A helix-borne lysine, long and positively charged, stands out at this site on an arsenate reductase family protein. It shares the surface with an acidic loop and a group of nonpolar side chains. Our binder is an antibody Fv with a heavy chain (HC) and a light chain (LC), each numbered sequentially. Every structure and binding outcome here comes from computation, not experiment.

Target: MTPLFLQYPACSTCQKAKKWLIENNIEYTNRLIVEDNPTVEELKAWIPRSGLPIKKFFNTSGLVYKELKLSEKLPSMTEEEQIALLATNGKLVKRPLVVTDSFVLVGFKPDEWEKLK

Starting design: VH: DVQLQESGPSLVKPSQTLSLTCSVTGDSKNVLWFSWIRKFPGNRLEYMGFVFNDLITYYNPSLKSRISITRDTSKNQYYLDLNSVTTEDTATYYCANLYDGYWGQGTLVTVSA VL: DIVLTQSPATLSVTPGNSVSLSCRASQSVSKTLHWYQQKSHESPRLLIKYASRLASGIPSRFSGSGSGTDFTLSINSVETEDFGMYFCQQMSLLIYTFGGGTKLEIK

Here is the predicted structure of the unmutated complex.
């Protein structure tokens, strides 16, 4: 499976990640995380595959996250509600993401991204 | 498929509270994000705000002191309360899920003495 | 607030011809711009999501393009059922706004 790279082109972290993929000759399928945002079914599969808590999938530095005051509200929400919320607005989703058939990488961390080689 | 239907009074007097209900039917288990939009005479549309489930609300700043949007999860209904109405609040009111494109049929509310 | 300016206000067309409707945003909305159709006495109907994605059940004669501030809705070979109002809407942040609309009318 060709890795799926979900990114927001204006985000500097996504630009660094894209540069890293190209420099390491890693082919990928590009997906725009805001315009073609993750679905509920995708998130249900990707979150366990990442091995990370669902909170790591939230763009906690983003304006939508802050404006909705989600740091105060997420602790009282079920995982199903949090997935539904993430699926409503791609600006809430942490980027970049890389999805493969065996693992999911959340955010750009070069040491962790070595798995793609 | 999800269906939305607005209900409530068609005539409200100035200074009263406008209260509307949106009833949701169909396969709505994952449809938790609901908005209220109004259309003024002259076809101008205004986004009023949303509720996500019964947990998160956001209101247009132009209305924030007068508006409340709530949900009753047991009845699968969403509510709009708009306080202290004036004739400028005369409009057709819609409930909608804007991400999936579901809209109610709209209900005309006239504010008049 | 992000102001959306639609032009023309009214567009007369003979069925079978093609048209383009314009929506201009006062600041960039990237591709978070949607198009709706509303016929008399009906609710709005979503046509195009994210500038260019055709909504479910919408005929392929509808298409959208643009990014940033300039957006276009195109209708190839207008049919009689297409007459009505067309609105653009932005969802860039939490304060959503609508354009003033373009009325598509016969001839």
């Amino acid at each position: 499976m060709t890795p799926l790279f979900l990114q927001y082109p204006a985000c500097s972290t996504c630009q660094k990640a894209k540069k890293w993929l190209i420099e390491n000759n890693i082919e990928y399928t590009n997906r725009l995380i805001v315009e073609d945002n993750p679905t509920v079914e995708e998130l249900k599969a990707w979150i366990p595959r990442s091995g990370l808590p669902i909170k790591k999938f939230f763009n906690t530095s983003g304006l939508v996250y802050k404006e909705l005051k989600l740091s105060e509200k997420l602790p009282s929400m079920t995982e199903e509600e949090q997935i539904a919320l993430l699926a409503t607005n791609g600006k809430l989703v942490k980027r970049p993401l890389v999805v493969t058939d065996s693992f999911v990488l959340v955010g750009f961390k070069p040491d962790e991204w070595e798995k793609l080689k | 498929d999800v269906q939305l239907q607005e209900s409530g009074p068609s005539l409200v007097k100035p200074s009263q509270t406008l209260s509307l209900t949106c009833s949701v039917t169909g396969d709505s288990k994952n449809v938790l994000w609901f908005s209220w939009i109004r259309k003024f005479p002259g076809n101008r549309l205004e986004y009023m705000g949303f509720v996500f489930n019964d947990l998160i609300t956001y209101y247009n700043p132009s209305l924030k002191s007068r508006i409340s949007i709530t949900r009753d999860t047991s009845k699968n209904q969403y509510y709009l309360d708009l306080n202290s109405v004036t004739t400028e609040d005369t409009a057709t009111y819609y409930c909608a899920n804007l991400y999936d494109g579901y809209w109610g049929q709209g209900t005309l509310v006239t504010v008049s003495a | 607030d992000i102001v959306l300016t639609q032009s023309p206000a009214t567009l007369s067309v003979t069925p079978g011809n093609s048209v383009s409707l314009s929506c201009r945003a006062s600041q960039s909305v990237s591709k978070t711009l949607h198009w709706y159709q509303q016929k008399s006495h009906e609710s709005p109907r979503l046509l195009i999501k994210y500038a260019s994605r055709l909504a479910s059940g919408i005929p392929s004669r509808f298409s959208g393009s643009g990014s940033g501030t300039d957006f276009t809705l195109s209708i190839n070979s207008v049919e009689t059922e297409d007459f009505g109002m067309y609105f653009c809407q932005q969802m860039s942040l939490l304060i959503y706004t609508f354009g003033g609309g373009t009325k598509l009318e016969i001839k």

At the outset, HC Trp33, Phe50, Phe52, Leu55 and Ile56 cover the target's Leu68, Leu70, Met77, Ala84, Leu85 and Thr88. The LC meets the loop at Glu35 and Asp36, and that lysine, Lys91. Residues without an HC or LC label belong to the target. Each candidate is compared with the template, the best design so far.

What happens if we combine HC Y58L in CDR-H2 with LC K31R in CDR-L1? Predicted binding is stronger, and this becomes the template. HC Tyr58 lay against Glu67 and Leu68 and hydrogen-bonded to Glu67, which the leucine only grazes. LC Arg31 keeps the lysine's contact with Glu35 and adds a salt bridge, while HC Asn30 reaches Val40. The bridge may outweigh the lost tyrosine contacts, but we cannot divide the credit.

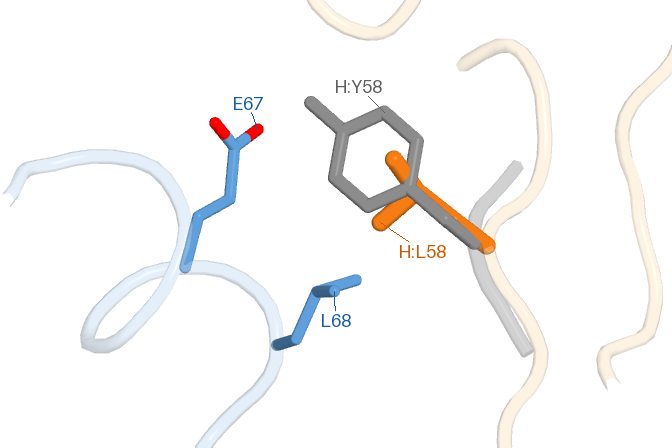
HC Y58L beside Glu67 and Leu68, with the old side chain gray, the new one orange and target residues blue. Only one of the repeated predictions is pictured each time, with dashes for its possible hydrogen bonds; the text follows the consensus of the predictions, so the two can differ.

How does the CDR-H2 pair HC N53R and HC I56F fare? It underperforms badly in silico. HC Asn53 hydrogen-bonded to Glu81, yet arginine hardly reaches it, despite the opposite charge. HC Phe56 keeps the isoleucine's contact with Lys73 but trades Leu68 for Leu70, Met77 and Leu85, and HC Phe50 also leaves Leu68. Either larger side chain could be disturbing the fit.

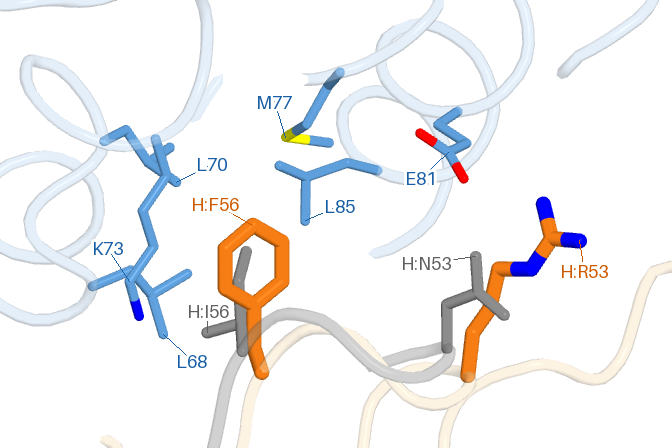
HC I56F and HC N53R with Leu68, Leu70, Lys73, Met77, Glu81 and Leu85.

What about LC L93T, in CDR-L3? The calculation favors it, so we carry it forward. Neither leucine nor threonine makes steady contact with the target, leaving the gain unexplained by contacts. A smaller, more polar residue may simply suit the loop.

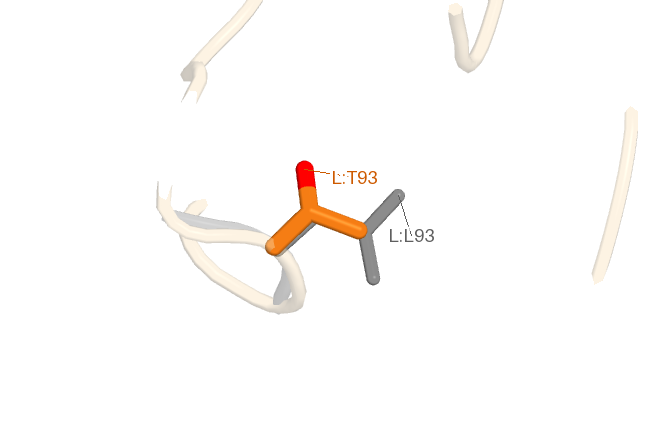
LC L93T, with no target residue near enough to draw.

Next door, what does LC L94M do? Predicted binding weakens. Methionine touches Val64, Glu67 and Leu68 just as leucine did, and adds a hydrogen bond from its backbone to Glu67, while HC Asn30 loses Val40. Perhaps branched leucine fills this spot better than a flexible chain.

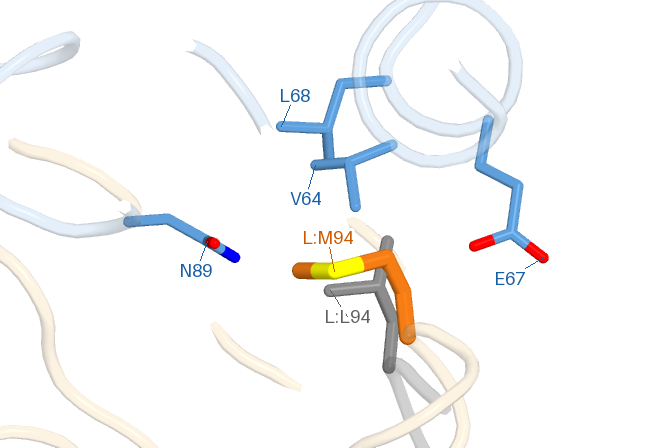
LC L94M with Val64, Glu67, Leu68 and Asn89.

How does the calculation treat LC S92N, in the same loop? It comes out about even, and the template stays. Asparagine retains serine's backbone hydrogen bond to Lys91 and adds a side-chain bond, while HC Trp33 gains contact with Asn89. An exposed hydrogen bond may be worth little when water can supply the same thing.

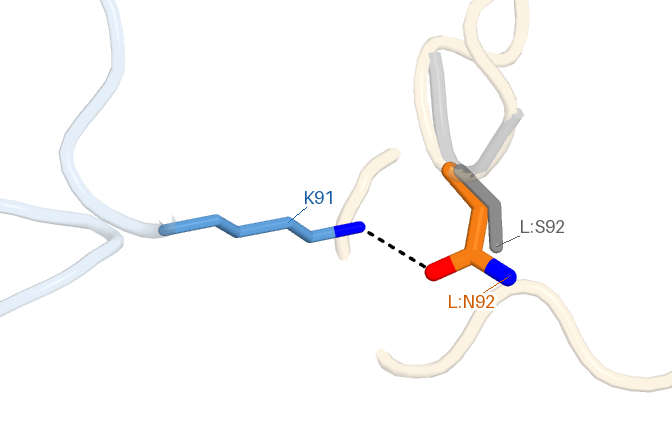
LC S92N beside Lys91.

Suppose we pair HC F50I in CDR-H2 with LC Y50K in CDR-L2? The result is a large predicted loss. HC Phe50 rested on Leu68, whereas isoleucine finds no steady partner, and HC Ile56 slips from Leu68 to Leu85. LC Lys50 gives up the tyrosine's contact with Glu35 and hydrogen-bonds to Asn37. Both rings may matter, though this candidate cannot separate them.

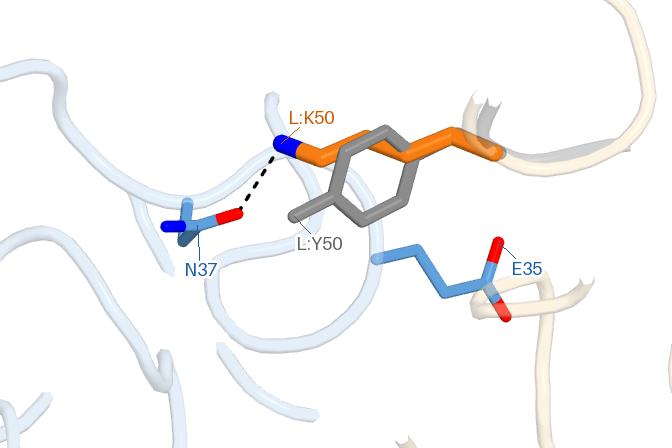
LC Y50K with Glu35 and Asn37, the old binder laid onto the new pose.

What follows from HC Y99K, in CDR-H3? The calculation disfavors it. Tyrosine lay against Thr88 and Asn89 and hydrogen-bonded to the latter, while lysine keeps only Thr88. This spot seems to suit a broad ring with a polar tip.

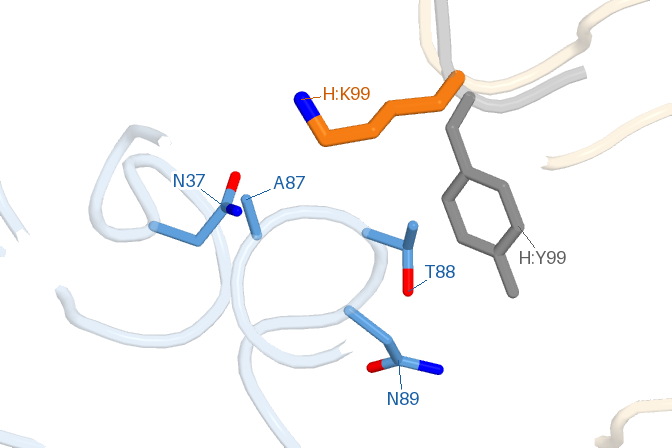
HC Y99K with Asn37, Ala87, Thr88 and Asn89.

Back in CDR-H2, how does HC L55F compare? It underperforms in silico. Phenylalanine still touches Met77 and now reaches Glu81, but the hydrogen bond from the leucine's backbone to Lys73 is gone. The ring probably shifts the loop, showing how a side chain can cost a backbone interaction.

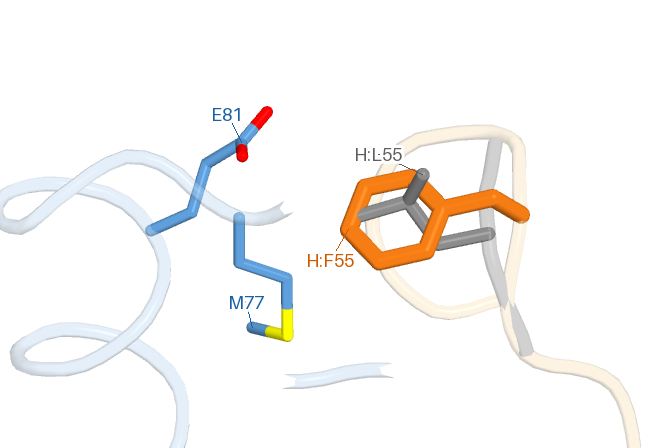
HC L55F beside Met77 and Glu81.

What do you expect from LC T32R, in CDR-L1? Predicted binding is far weaker. Threonine only brushed Lys91. Arginine leans on Val34 but brings its positive charge close to that lysine, and repulsion is the likely cost.

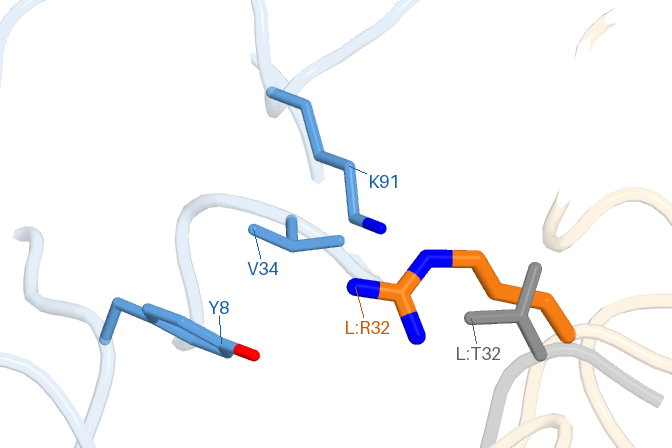
LC T32R with Tyr8, Val34 and Lys91.

And LC Y50P, on its own in CDR-L2? This is a predicted loss. Proline touches Glu35 as tyrosine did, and LC Ala51 joins it, but the salt bridge from LC Arg31 to Glu35 disappears. Tyrosine may help hold the glutamate in place, which would also fit the earlier candidate with lysine here.

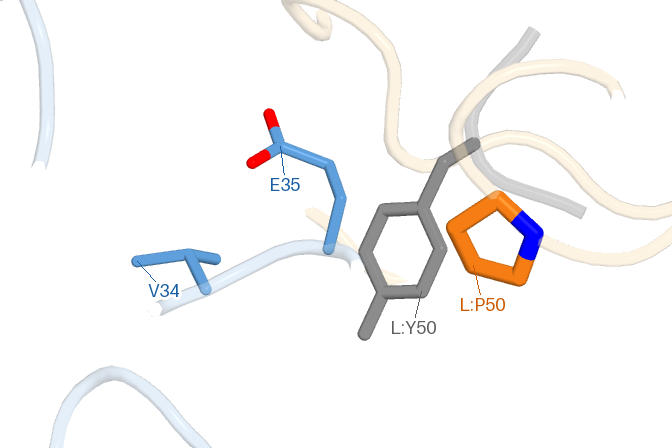
LC Y50P beside Val34 and Glu35.

What does one added hydroxyl do, as in HC F52Y in CDR-H2? The calculation strongly disfavors it. Tyrosine keeps phenylalanine's contacts with Ala84 and Leu85 and hydrogen-bonds to the backbone of Glu81 and Leu85, while HC Asn30 loses Val40. Helical backbone usually has hydrogen-bond partners already, so the hydroxyl may bring crowding and a cost in shed water for little return.

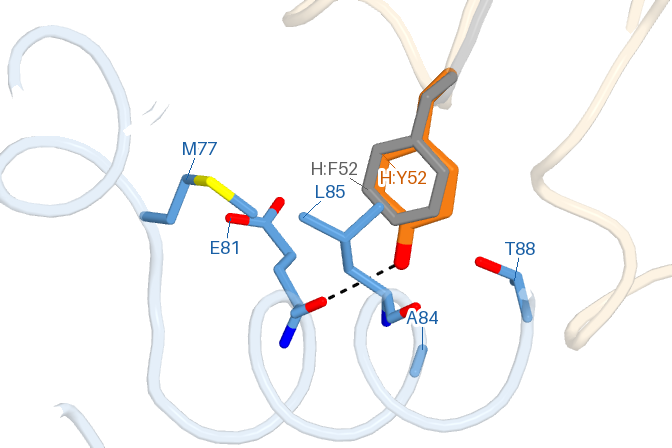
HC F52Y with Met77, Glu81, Ala84, Leu85 and Thr88.

Where does LC T32D, in CDR-L1, take us? It outperforms the template in silico and replaces it. Aspartate turns threonine's glancing contact with Lys91 into a salt bridge. The LC Met91 backbone also gains a hydrogen bond to Lys91, and LC Arg53 settles against Glu35. Set beside arginine at the same position, this strongly suggests that charge decides the matter.

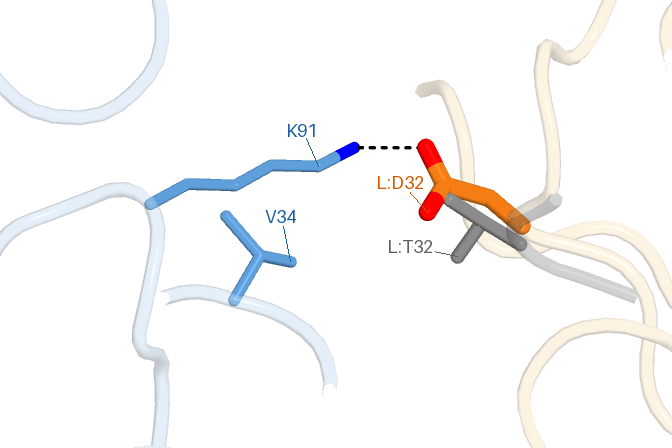
LC T32D beside Val34 and Lys91.

How about HC L98N, in CDR-H3? Predicted binding is weaker. Neither residue has a steady target contact, although HC Phe52 loses Met77 and HC Ile56 gains Leu85. These shifts give no clear explanation, but leucine may support the loop from within.

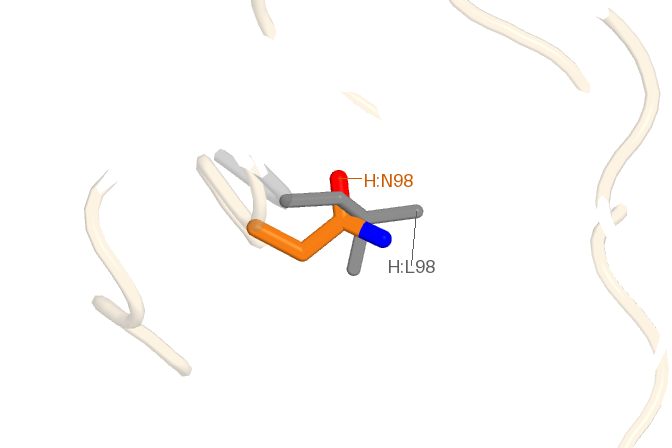
HC L98N, with no target residue near enough to draw.

What comes of LC M91Y, in CDR-L3? It brings a large predicted loss. The backbone hydrogen bond to Lys91 survives, but HC Tyr99 loses its hydrogen bond to Asn89 and LC Arg31 its salt bridge to Glu35. The bulky ring plausibly displaces neighboring loops.

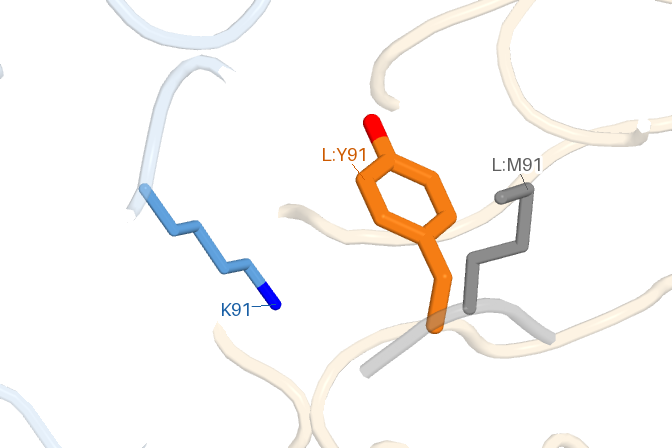
LC M91Y beside Lys91.

And the same residue one step along, LC S92Y? Predicted binding is essentially unchanged, so we keep serine. Tyrosine preserves the backbone hydrogen bond to Lys91. As with asparagine, the side chain seems to matter little where the backbone does the work.

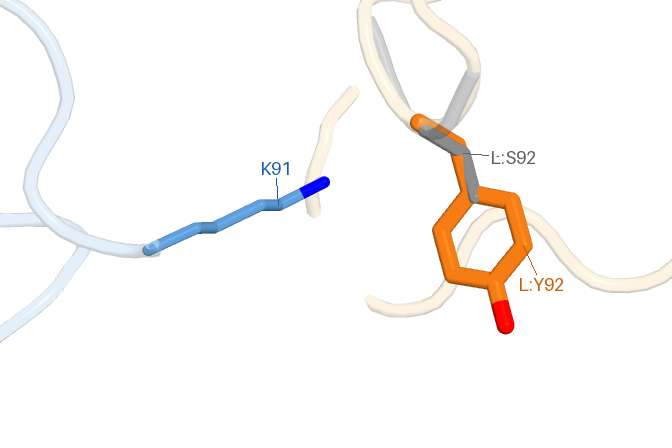
LC S92Y beside Lys91.

The best design carries HC Y58L with LC K31R, T32D and L93T. Its predicted binding is far stronger than at the start, and its interface is modelled with confidence.

Final design: VH: DVQLQESGPSLVKPSQTLSLTCSVTGDSKNVLWFSWIRKFPGNRLEYMGFVFNDLITLYNPSLKSRISITRDTSKNQYYLDLNSVTTEDTATYYCANLYDGYWGQGTLVTVSA VL: DIVLTQSPATLSVTPGNSVSLSCRASQSVSRDLHWYQQKSHESPRLLIKYASRLASGIPSRFSGSGSGTDFTLSINSVETEDFGMYFCQQMSTLIYTFGGGTKLEIK

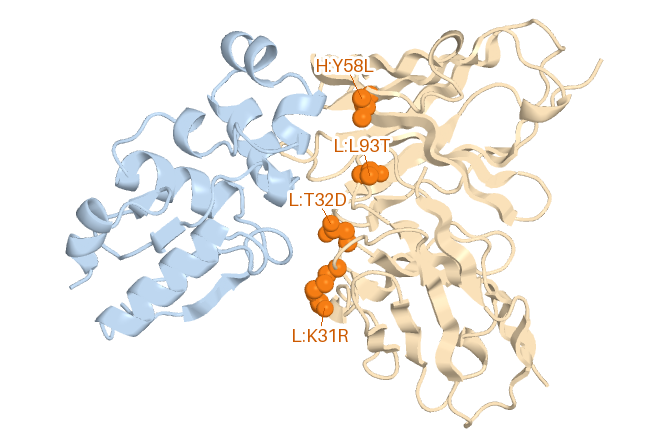
The whole final complex, with the target pale blue, the binder pale orange and side chains that differ from the start as orange spheres.

What, then, does this target want? The predictions favor matched charges on the LC: Asp32 facing Lys91, and Arg31 and Arg53 facing the acidic loop, with Tyr50 alongside. Over the nonpolar patch, they favor keeping HC Trp33, Phe50, Phe52, Leu55 and Ile56, with LC Leu94 nearby, though HC Trp33 was never varied and HC Phe50 and Ile56 changed only in pairs. HC Tyr99 suits Thr88 and Asn89, and HC Asn53 supplies a hydrogen bond to Glu81. LC position 92 is tolerant, while LC Thr93 and HC Leu98 are preferred without steady target contact.

The predictions disfavor positive charge beside Lys91, a hydroxyl on HC Phe52, and rings in place of HC Leu55 or LC Met91. They reward complementary charge and a preserved fit more reliably than added hydrogen bonds.